# Side-chain swaps in a minibinder against a Bacillales MBL fold metallo-hydrolase

A phenylalanine on a loop of the target, an MBL fold metallo-hydrolase from Bacillales, is the most distinctive residue of this site, offering a binder both aromatic packing and a backbone hydrogen bond. All structures and binding outcomes described here are computed predictions, not measurements.

Target sequence: MKTYLEPVVKNIYAFLVWDESWNSYNNCYLLLENNNIILIDSGKKEHSHLLFSALKKKGISKSDITHFIATHGHKDHIEAIQFLGEIEGYIHNQDVELIPENIRNKLNMKLPDNGPTVSNLECVLLGHHTKGSVFLYQRESKVLFCGDHICFFGEQLSGNVVDTGVWDREKYKQFVSEWSQNEEMREQHNFSLFIEGLKKITKYDVEYLCTGHGAVLKGKVNEFISDLLEFE

Starting design, an 86-residue minibinder: FSIYFRVRYLIASLRLEGKLEIKGRKGLTKNDEELIEEIAKKYMEKAREEIKKNFDLSDEEIEKRVKKGEKRLEEILRKVIKEILK

Structure prediction before any mutation:
């Protein structure tokens, strides 16, 4: 399917758009609260109409979005905010240089290296995918948004987005295993910093892993992360 | 993500799926070269539409960019497979 809009838990939705140029889904997430509607990542500008159309079918206008949080500053996660009105937009200071000029004034709030941020979200700096890459964690639901620290690429999903992800987990383990065994790749893509990020995630009890691209994992997430750490 | 990183992910997936068997041989085969060309063409065919949408280019200029991208992607795929064969 080209687009998905599916609940992760009550009041948290995953929106996925198939991106032909990247041969992967591009993910963003919607958190619904009493007075706030929080968008985590936004997708590309050329896909913005698909996001806004899906939200409208849920009774949510783009003007209802009150807050935006970027997991990191890459364009495929922030560009669509140019079509939003006034919002409180958050990004880590280390990714400010990545923000396109035309949307810089929409991302003027800064995420902490570690600590509370918008609503009941906790923010932790990963610093691997980009210098300002963070994860966000909601303790009450055990939902963790890892941005592009963990991603699933490849063919379009044939089922639901939120699943046990058995096949995606095995594919990712194979990829990380090969990364760990390749000296050039370890150095060029900083495998040790990738591992340090995984160790930070293990400090949290995670029931749902919301990735930057592809499936959302449900269940046994900490076990999955522990398996990846065996390649250290 | 760099193209090299994405290709590594793709190759790992293909090996796990049994669609690319590298174990037990010393070099690239004709089947590997055919697979490399097929993958590169498939990826760049998708990129062609993005190039058309984002650039005001002639069909000739678009084709030139697509072919250059195909060659670069083939080189990376070949490099990755050779690294695994070691």
């Amino acid at each position: 399917m080209k687009t998905y809009l599916e609940p992760v838990v009550k009041n948290i939705y995953a929106f996925l758009v198939w991106d032909e140029s990247w041969n992967s889904y591009n993910n963003c997430y919607l958190l619904l609260e009493n007075n706030n509607i929080i968008l985590i990542d936004s997708g590309k500008k050329e896909h913005s109409h698909l996001l806004f159309s899906a939200l409208k079918k849920k009774g949510i206008s783009k003007s209802d979005i009150t807050h935006f949080i970027a997991t990191h500053g890459h364009k495929d996660h922030i560009e669509a905010i140019q079509f939003l009105g006034e919002i409180e937009g958050y990004i880590h200071n280390q990714d400010v240089e990545l923000i396109p000029e035309n949307i810089r004034n929409k991302l003027n709030m800064k995420l902490p290296d570690n600590g509370p941020t918008v609503s009941n979200l906790e923010c932790v700096l990963l610093g691997h995918h980009t210098k300002g890459s963070v994860f966000l964690y909601q303790r009450e639901s055990k939902v963790l948004f890892c941005g592009d620290h963990i991603c699933f690429f490849g063919e379009q999903l044939s089922g639901n987005v939120v699943d046990t992800g058995v096949w995606d987990r095995e594919k990712y383990k194979q990829f990380v295993s090969e990364w760990s065994q390749n000296e050039e790749m370890r150095e060029q893509h900083n495998f040790s910093l990738f591992i340090e990020g995984l160790k930070k995630i293990t400090k949290y009890d995670v029931e749902y892993l919301c990735t930057g691209h592809g499936a959302v994992l449900k269940g046994k997430v900490n076990e999955f992360i522990s398996d990846l750490l065996e390649f250290e | 993500f760099s193209i090299y990183f994405r290709v590594r992910y793709l190759i790992a997936s293909l090996r796990l799926e049994g669609k690319l068997e590298i174990k037990g041989r010393k070099g690239l085969t004709k089947n590997d070269e055919e697979l490399i060309e097929e993958i590169a063409k498939k990826y760049m065919e998708k990129a062609r539409e993005e190039i058309k949408k984002n650039f005001d280019l002639s069909d000739e200029e678009i084709e030139k960019r697509v072919k250059k991208g195909e060659k670069r992607l083939e080189e990376i795929l070949r490099k990755v497979i050779k690294e695994i064969l070691k």

That phenylalanine, target F153, meets binder F1, R6 and Y9. The binder's first helix supplies most of the starting interface, lying against a helical target surface that includes W167, F175, E178 and M185. Helices 2 and 3 add mainly polar contacts. Every swap is made in the binder, on the best design so far.

Trial 1. A12P with K79H scores far below the starting design. Binder A12 in helix 1 rests against target Q174 and F175, and K79 in helix 3 forms a salt bridge with target E184. The variant cannot be placed reliably. Proline probably disrupts the helix, but the two swaps are not separated.

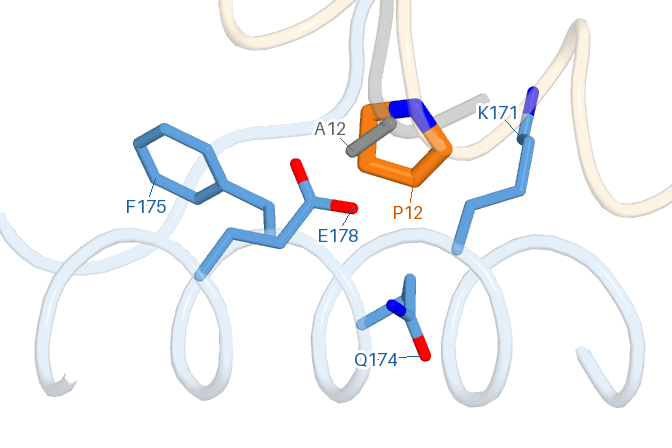
A12P is shown with the old side chain in gray, the new one in orange, and target K171, Q174, F175 and E178 in blue. Dashes in these pictures mark polar contacts in a single prediction; only those that persist from model to model count as bonds in the text.

Trial 2. Y4W with A12P is also far inferior to the start by the score. Binder Y4, early in helix 1, originally lies against target M185, and no dependable pose emerges after the swaps. The proline shared with trial 1 is the likely cause, although the bulkier tryptophan may contribute.

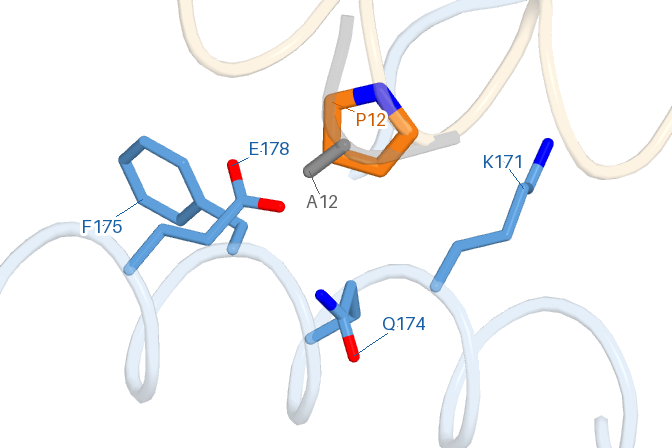
A12P appears beside target K171, Q174, F175 and E178.

Trial 3. R8N scores far above the start and is carried forward. The helix 1 arginine touches target F175 and M185, whereas asparagine reaches only M185. Binder S2 gains a hydrogen bond to target H189, while binder Y4 gains one to the target M185 backbone and meets target Q188. The shorter side chain may let this end of the helix settle closer.

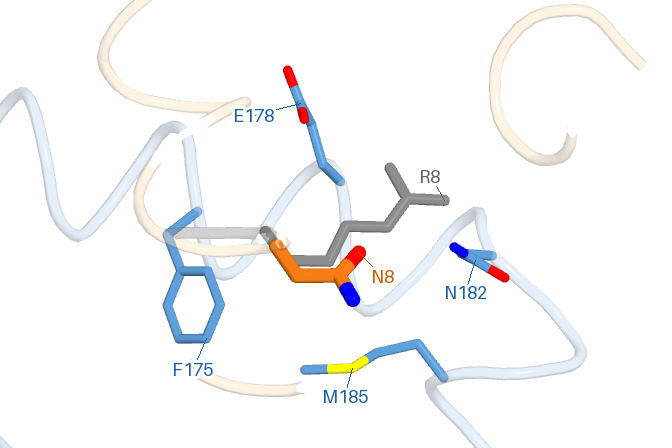
R8N is drawn with target F175, E178, N182 and M185.

Trial 4. With R15F, the design scores far below the R8N design. Binder R15 in helix 1 lies along target E178 and forms a salt bridge with it. Phenylalanine cannot pair with that charge, which may explain why the binder's placement becomes uncertain in this background.

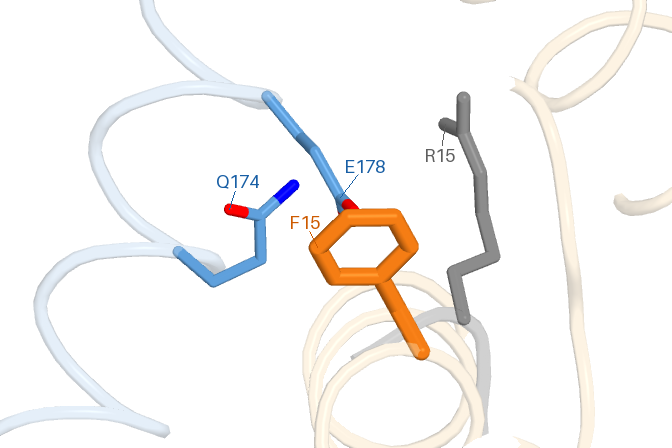
R15F is shown near target Q174 and E178.

Trial 5. Y4D is far inferior by the score. The tyrosine's backbone hydrogen bond to target M185 and its packing against M185, Q188 and H189 give way to a hydrogen bond from aspartate to H189. Hydrogen bonds from binder S2 to target H189 and binder E83 to target N182 also disappear. Here the small acid apparently cannot make up for the ring.

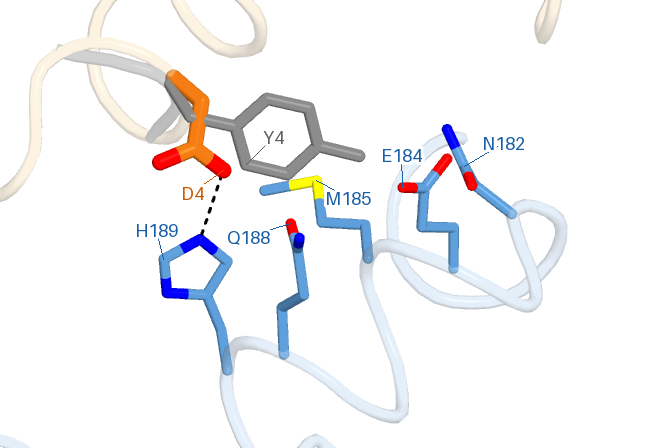
Y4D is shown among target N182, E184, M185, Q188 and H189.

Trial 6. R15Y scores far below the best design so far. As in trial 4, the arginine that pairs with target E178 is removed and no trustworthy pose results. A hydroxyl on the ring seems no substitute for the charge.

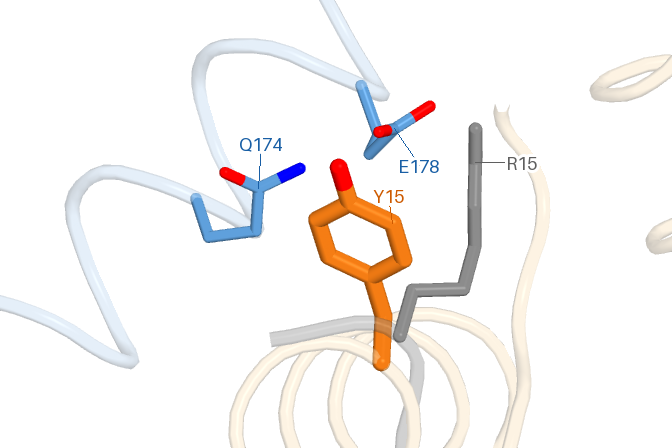
R15Y appears with target Q174 and E178.

Trial 7. L10V is inferior by the score. Neither side chain at this helix 1 position touches the target consistently, and the only new feature is that binder K53 nears the like-charged target K2. Valine's weaker preference for helices may matter, but the contacts offer no clear explanation.

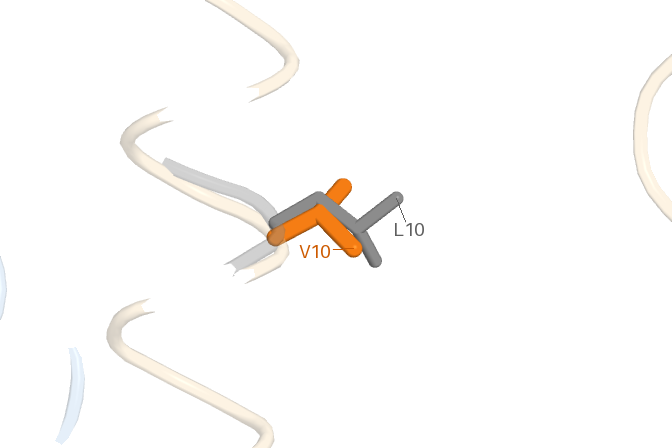
L10V is shown with no target residue close enough to draw.

Trial 8. E50I scores far below the best design so far. Binder E50 in helix 2 touches target S21 and sits near the acidic target D19 and E46. Isoleucine keeps the S21 contact and removes the like-charge pairing. However, binder Y4 shifts toward target E184, losing its hydrogen bond to target M185 and its contact with H189, and binder E83 releases target N182. These distant losses may outweigh any local relief.

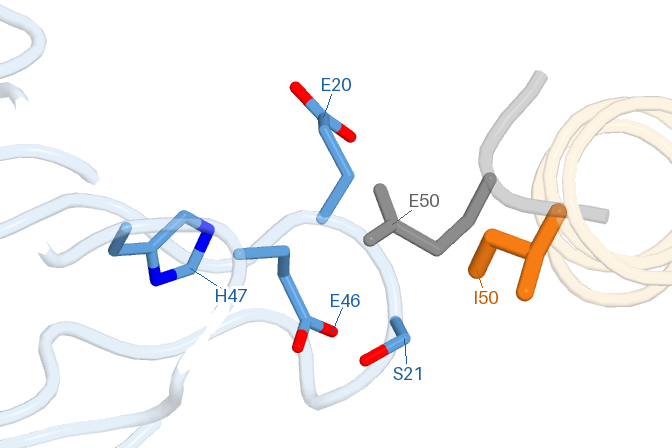
E50I is drawn with target E20, S21, E46 and H47.

Trial 9. E38K scores level with the best design so far and is not kept. This helix 2 position has no lasting target contact with either charge, which probably explains the indifference.

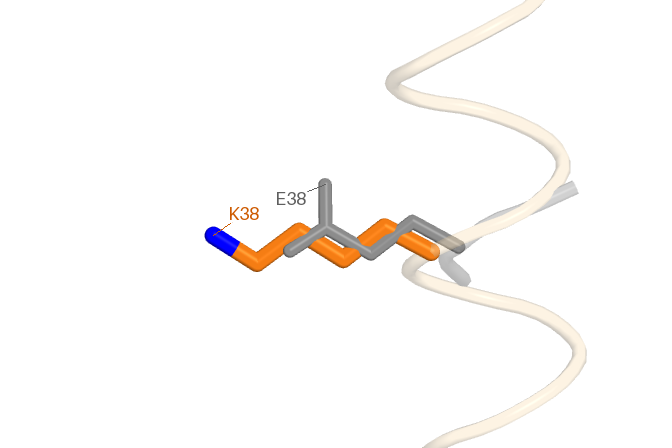
E38K appears without any nearby target residue.

Trial 10. F5M is far inferior by the score. Both side chains reach from helix 1 to target F175, W179, M185 and H189, but with methionine the contacts that binder S2 and Y4 gained in trial 3 vanish. A rigid ring may seat the helix in this largely aromatic pocket better than a flexible chain does.

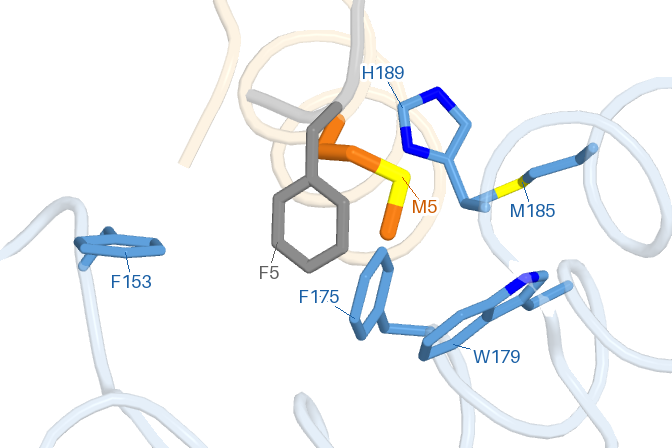
F5M is shown among target F153, F175, W179, M185 and H189.

Trial 11. Together, Y4D and R15F score far below the best design so far. The pair removes both the tyrosine against target M185 and the salt bridge to target E178, leaving the pose unresolved. Each swap is already unfavorable alone in this background.

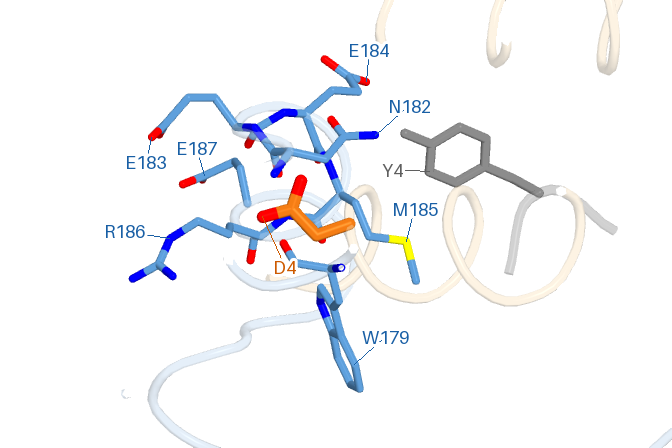
Y4D, with the variant laid onto the earlier design's pose, is shown near target W179, N182, E184 and M185.

Trial 12. R6A with A12F is far inferior by the score. Binder R6 in helix 1 hydrogen-bonds to the target W22 backbone and lies against W22 and F153, while binder A12 fits against target Q174 and F175. The variant has no reliable placement. Lost arginine contacts, crowding by the new ring, or both could be responsible.

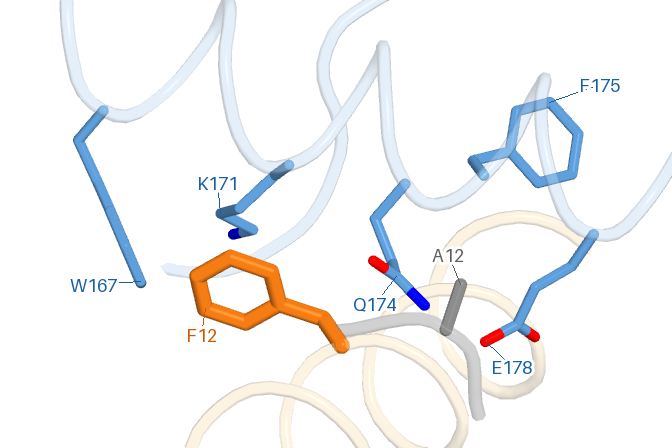
A12F, with the variant laid onto the earlier design's pose, is shown near target W167, K171, Q174, F175 and E178.

Trial 13. Y4D with L20N scores above the R8N design, and both swaps are kept. Binder D4 only grazes target Q188 and H189. Farther along helix 1, N20 brushes target W167, where leucine had no steady contact. Binder S13 now meets target K171, and binder K19 hydrogen-bonds to target Q174. Binder S2 and K46 lose their hydrogen bonds to target H189 and N23, and binder R15 keeps its salt bridge to target E178 but no longer packs there. Comparison with trial 5 shows that L20N makes the difference when D4 is present, perhaps by shifting the interface toward the later turns of the helix.

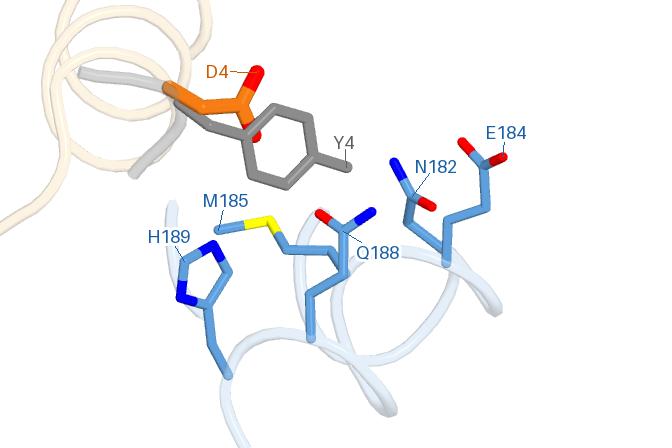
Y4D is drawn beside target N182, E184, M185, Q188 and H189.

Trial 14. R15F is superior by the score and is carried forward. Phenylalanine gives up the salt bridge and lies against target Q174 and E178, while binder R72 in helix 3 takes over the pairing with E178. The same swap scores far below its parent in trial 4, so the D4 and N20 background probably permits this handover.

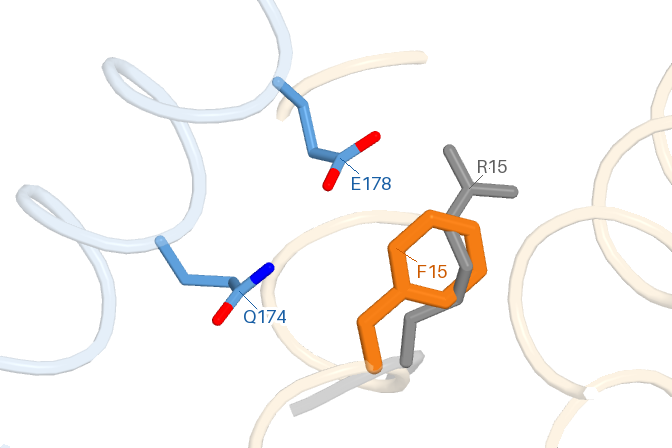
R15F appears next to target Q174 and E178.

Trial 15. S2T leaves the score essentially unchanged and is not adopted. In the binder's opening loop, serine skims target H189 and threonine contacts it more fully. The added methyl group seems to contribute little.

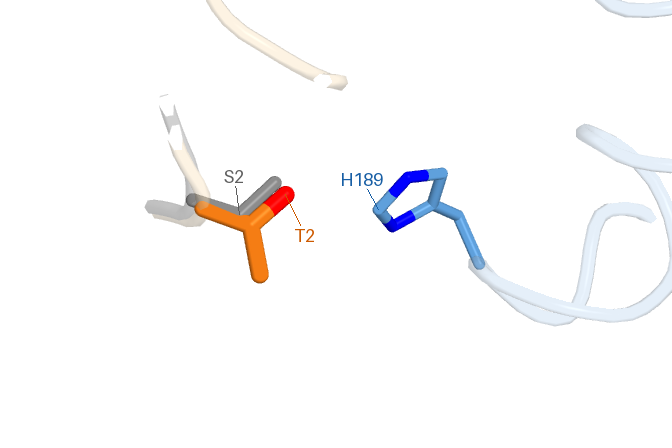
S2T is shown with target H189.

Trial 16. R6K with N20D scores far below the best design so far. Lysine only grazes target W22, lacking arginine's backbone hydrogen bond there and its contact with target F153. Binder D20 loses the light touch on target W167. The pose moves, and binder S13, E17 and N54 part from target K171, W167 and N23, respectively. Arginine's flat guanidinium group may matter beyond its charge, but the new acid could also be responsible.

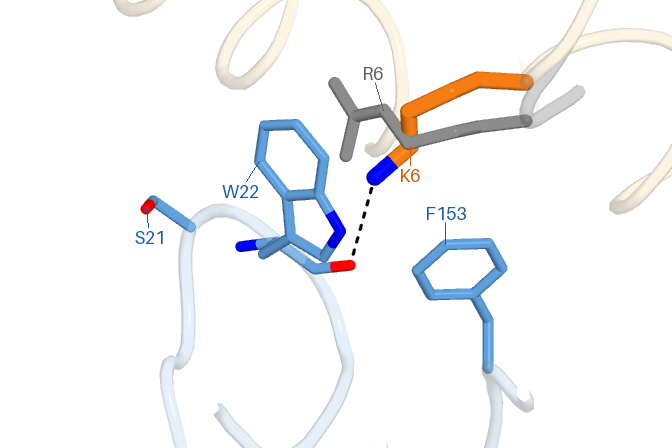
R6K is drawn with target S21, W22 and F153.

Trial 17. F15R with I84A is inferior by the score. Arginine trades the ring's packing against target Q174 and E178 for a salt bridge to E178, which binder R72 loses. Position 84 in helix 3 has no steady target contact either way. The outcome fits a reversal of trial 14, though I84A may contribute.

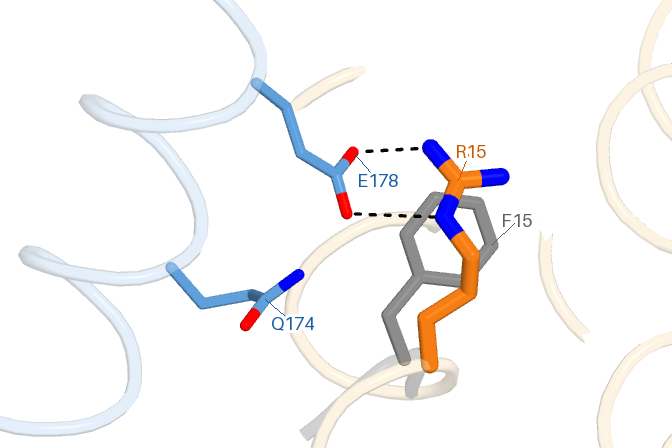
F15R is shown beside target Q174 and E178.

The best design overall comes from trial 14 and carries Y4D, R8N, R15F and L20N. It scores far above the start, and its interface is predicted with confidence.

Final design: FSIDFRVNYLIASLFLEGKNEIKGRKGLTKNDEELIEEIAKKYMEKAREEIKKNFDLSDEEIEKRVKKGEKRLEEILRKVIKEILK

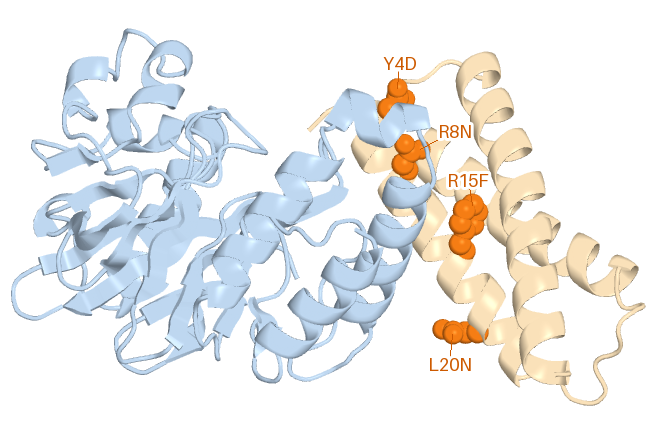
The whole final complex is shown with the target in pale blue, the binder in pale orange, and side chains that differ from the start as orange spheres.

The predictions favor an interface carried by helix 1 and the residues just before it, with aromatic side chains as anchors: binder F1 against target H129 and F153, binder F5 against target F175, W179 and M185, and binder Y9 against target F152, F153 and Y172. Binder L16 adds nonpolar contact with target W167. Of these, only F5 is tested, and its ring is preferred to methionine. Position 8 favors a short asparagine over arginine. Arginine at 6 and alanine at 12 appear worth keeping, though that evidence comes from paired swaps.

Other predicted preferences depend on context. Aspartate at 4 is favored only alongside N20, and phenylalanine at 15 only where binder R72 supplies a positive partner for target E178. The predictions argue against proline within helix 1, valine at 10, isoleucine at 50, and leaving target E178 without a salt bridge.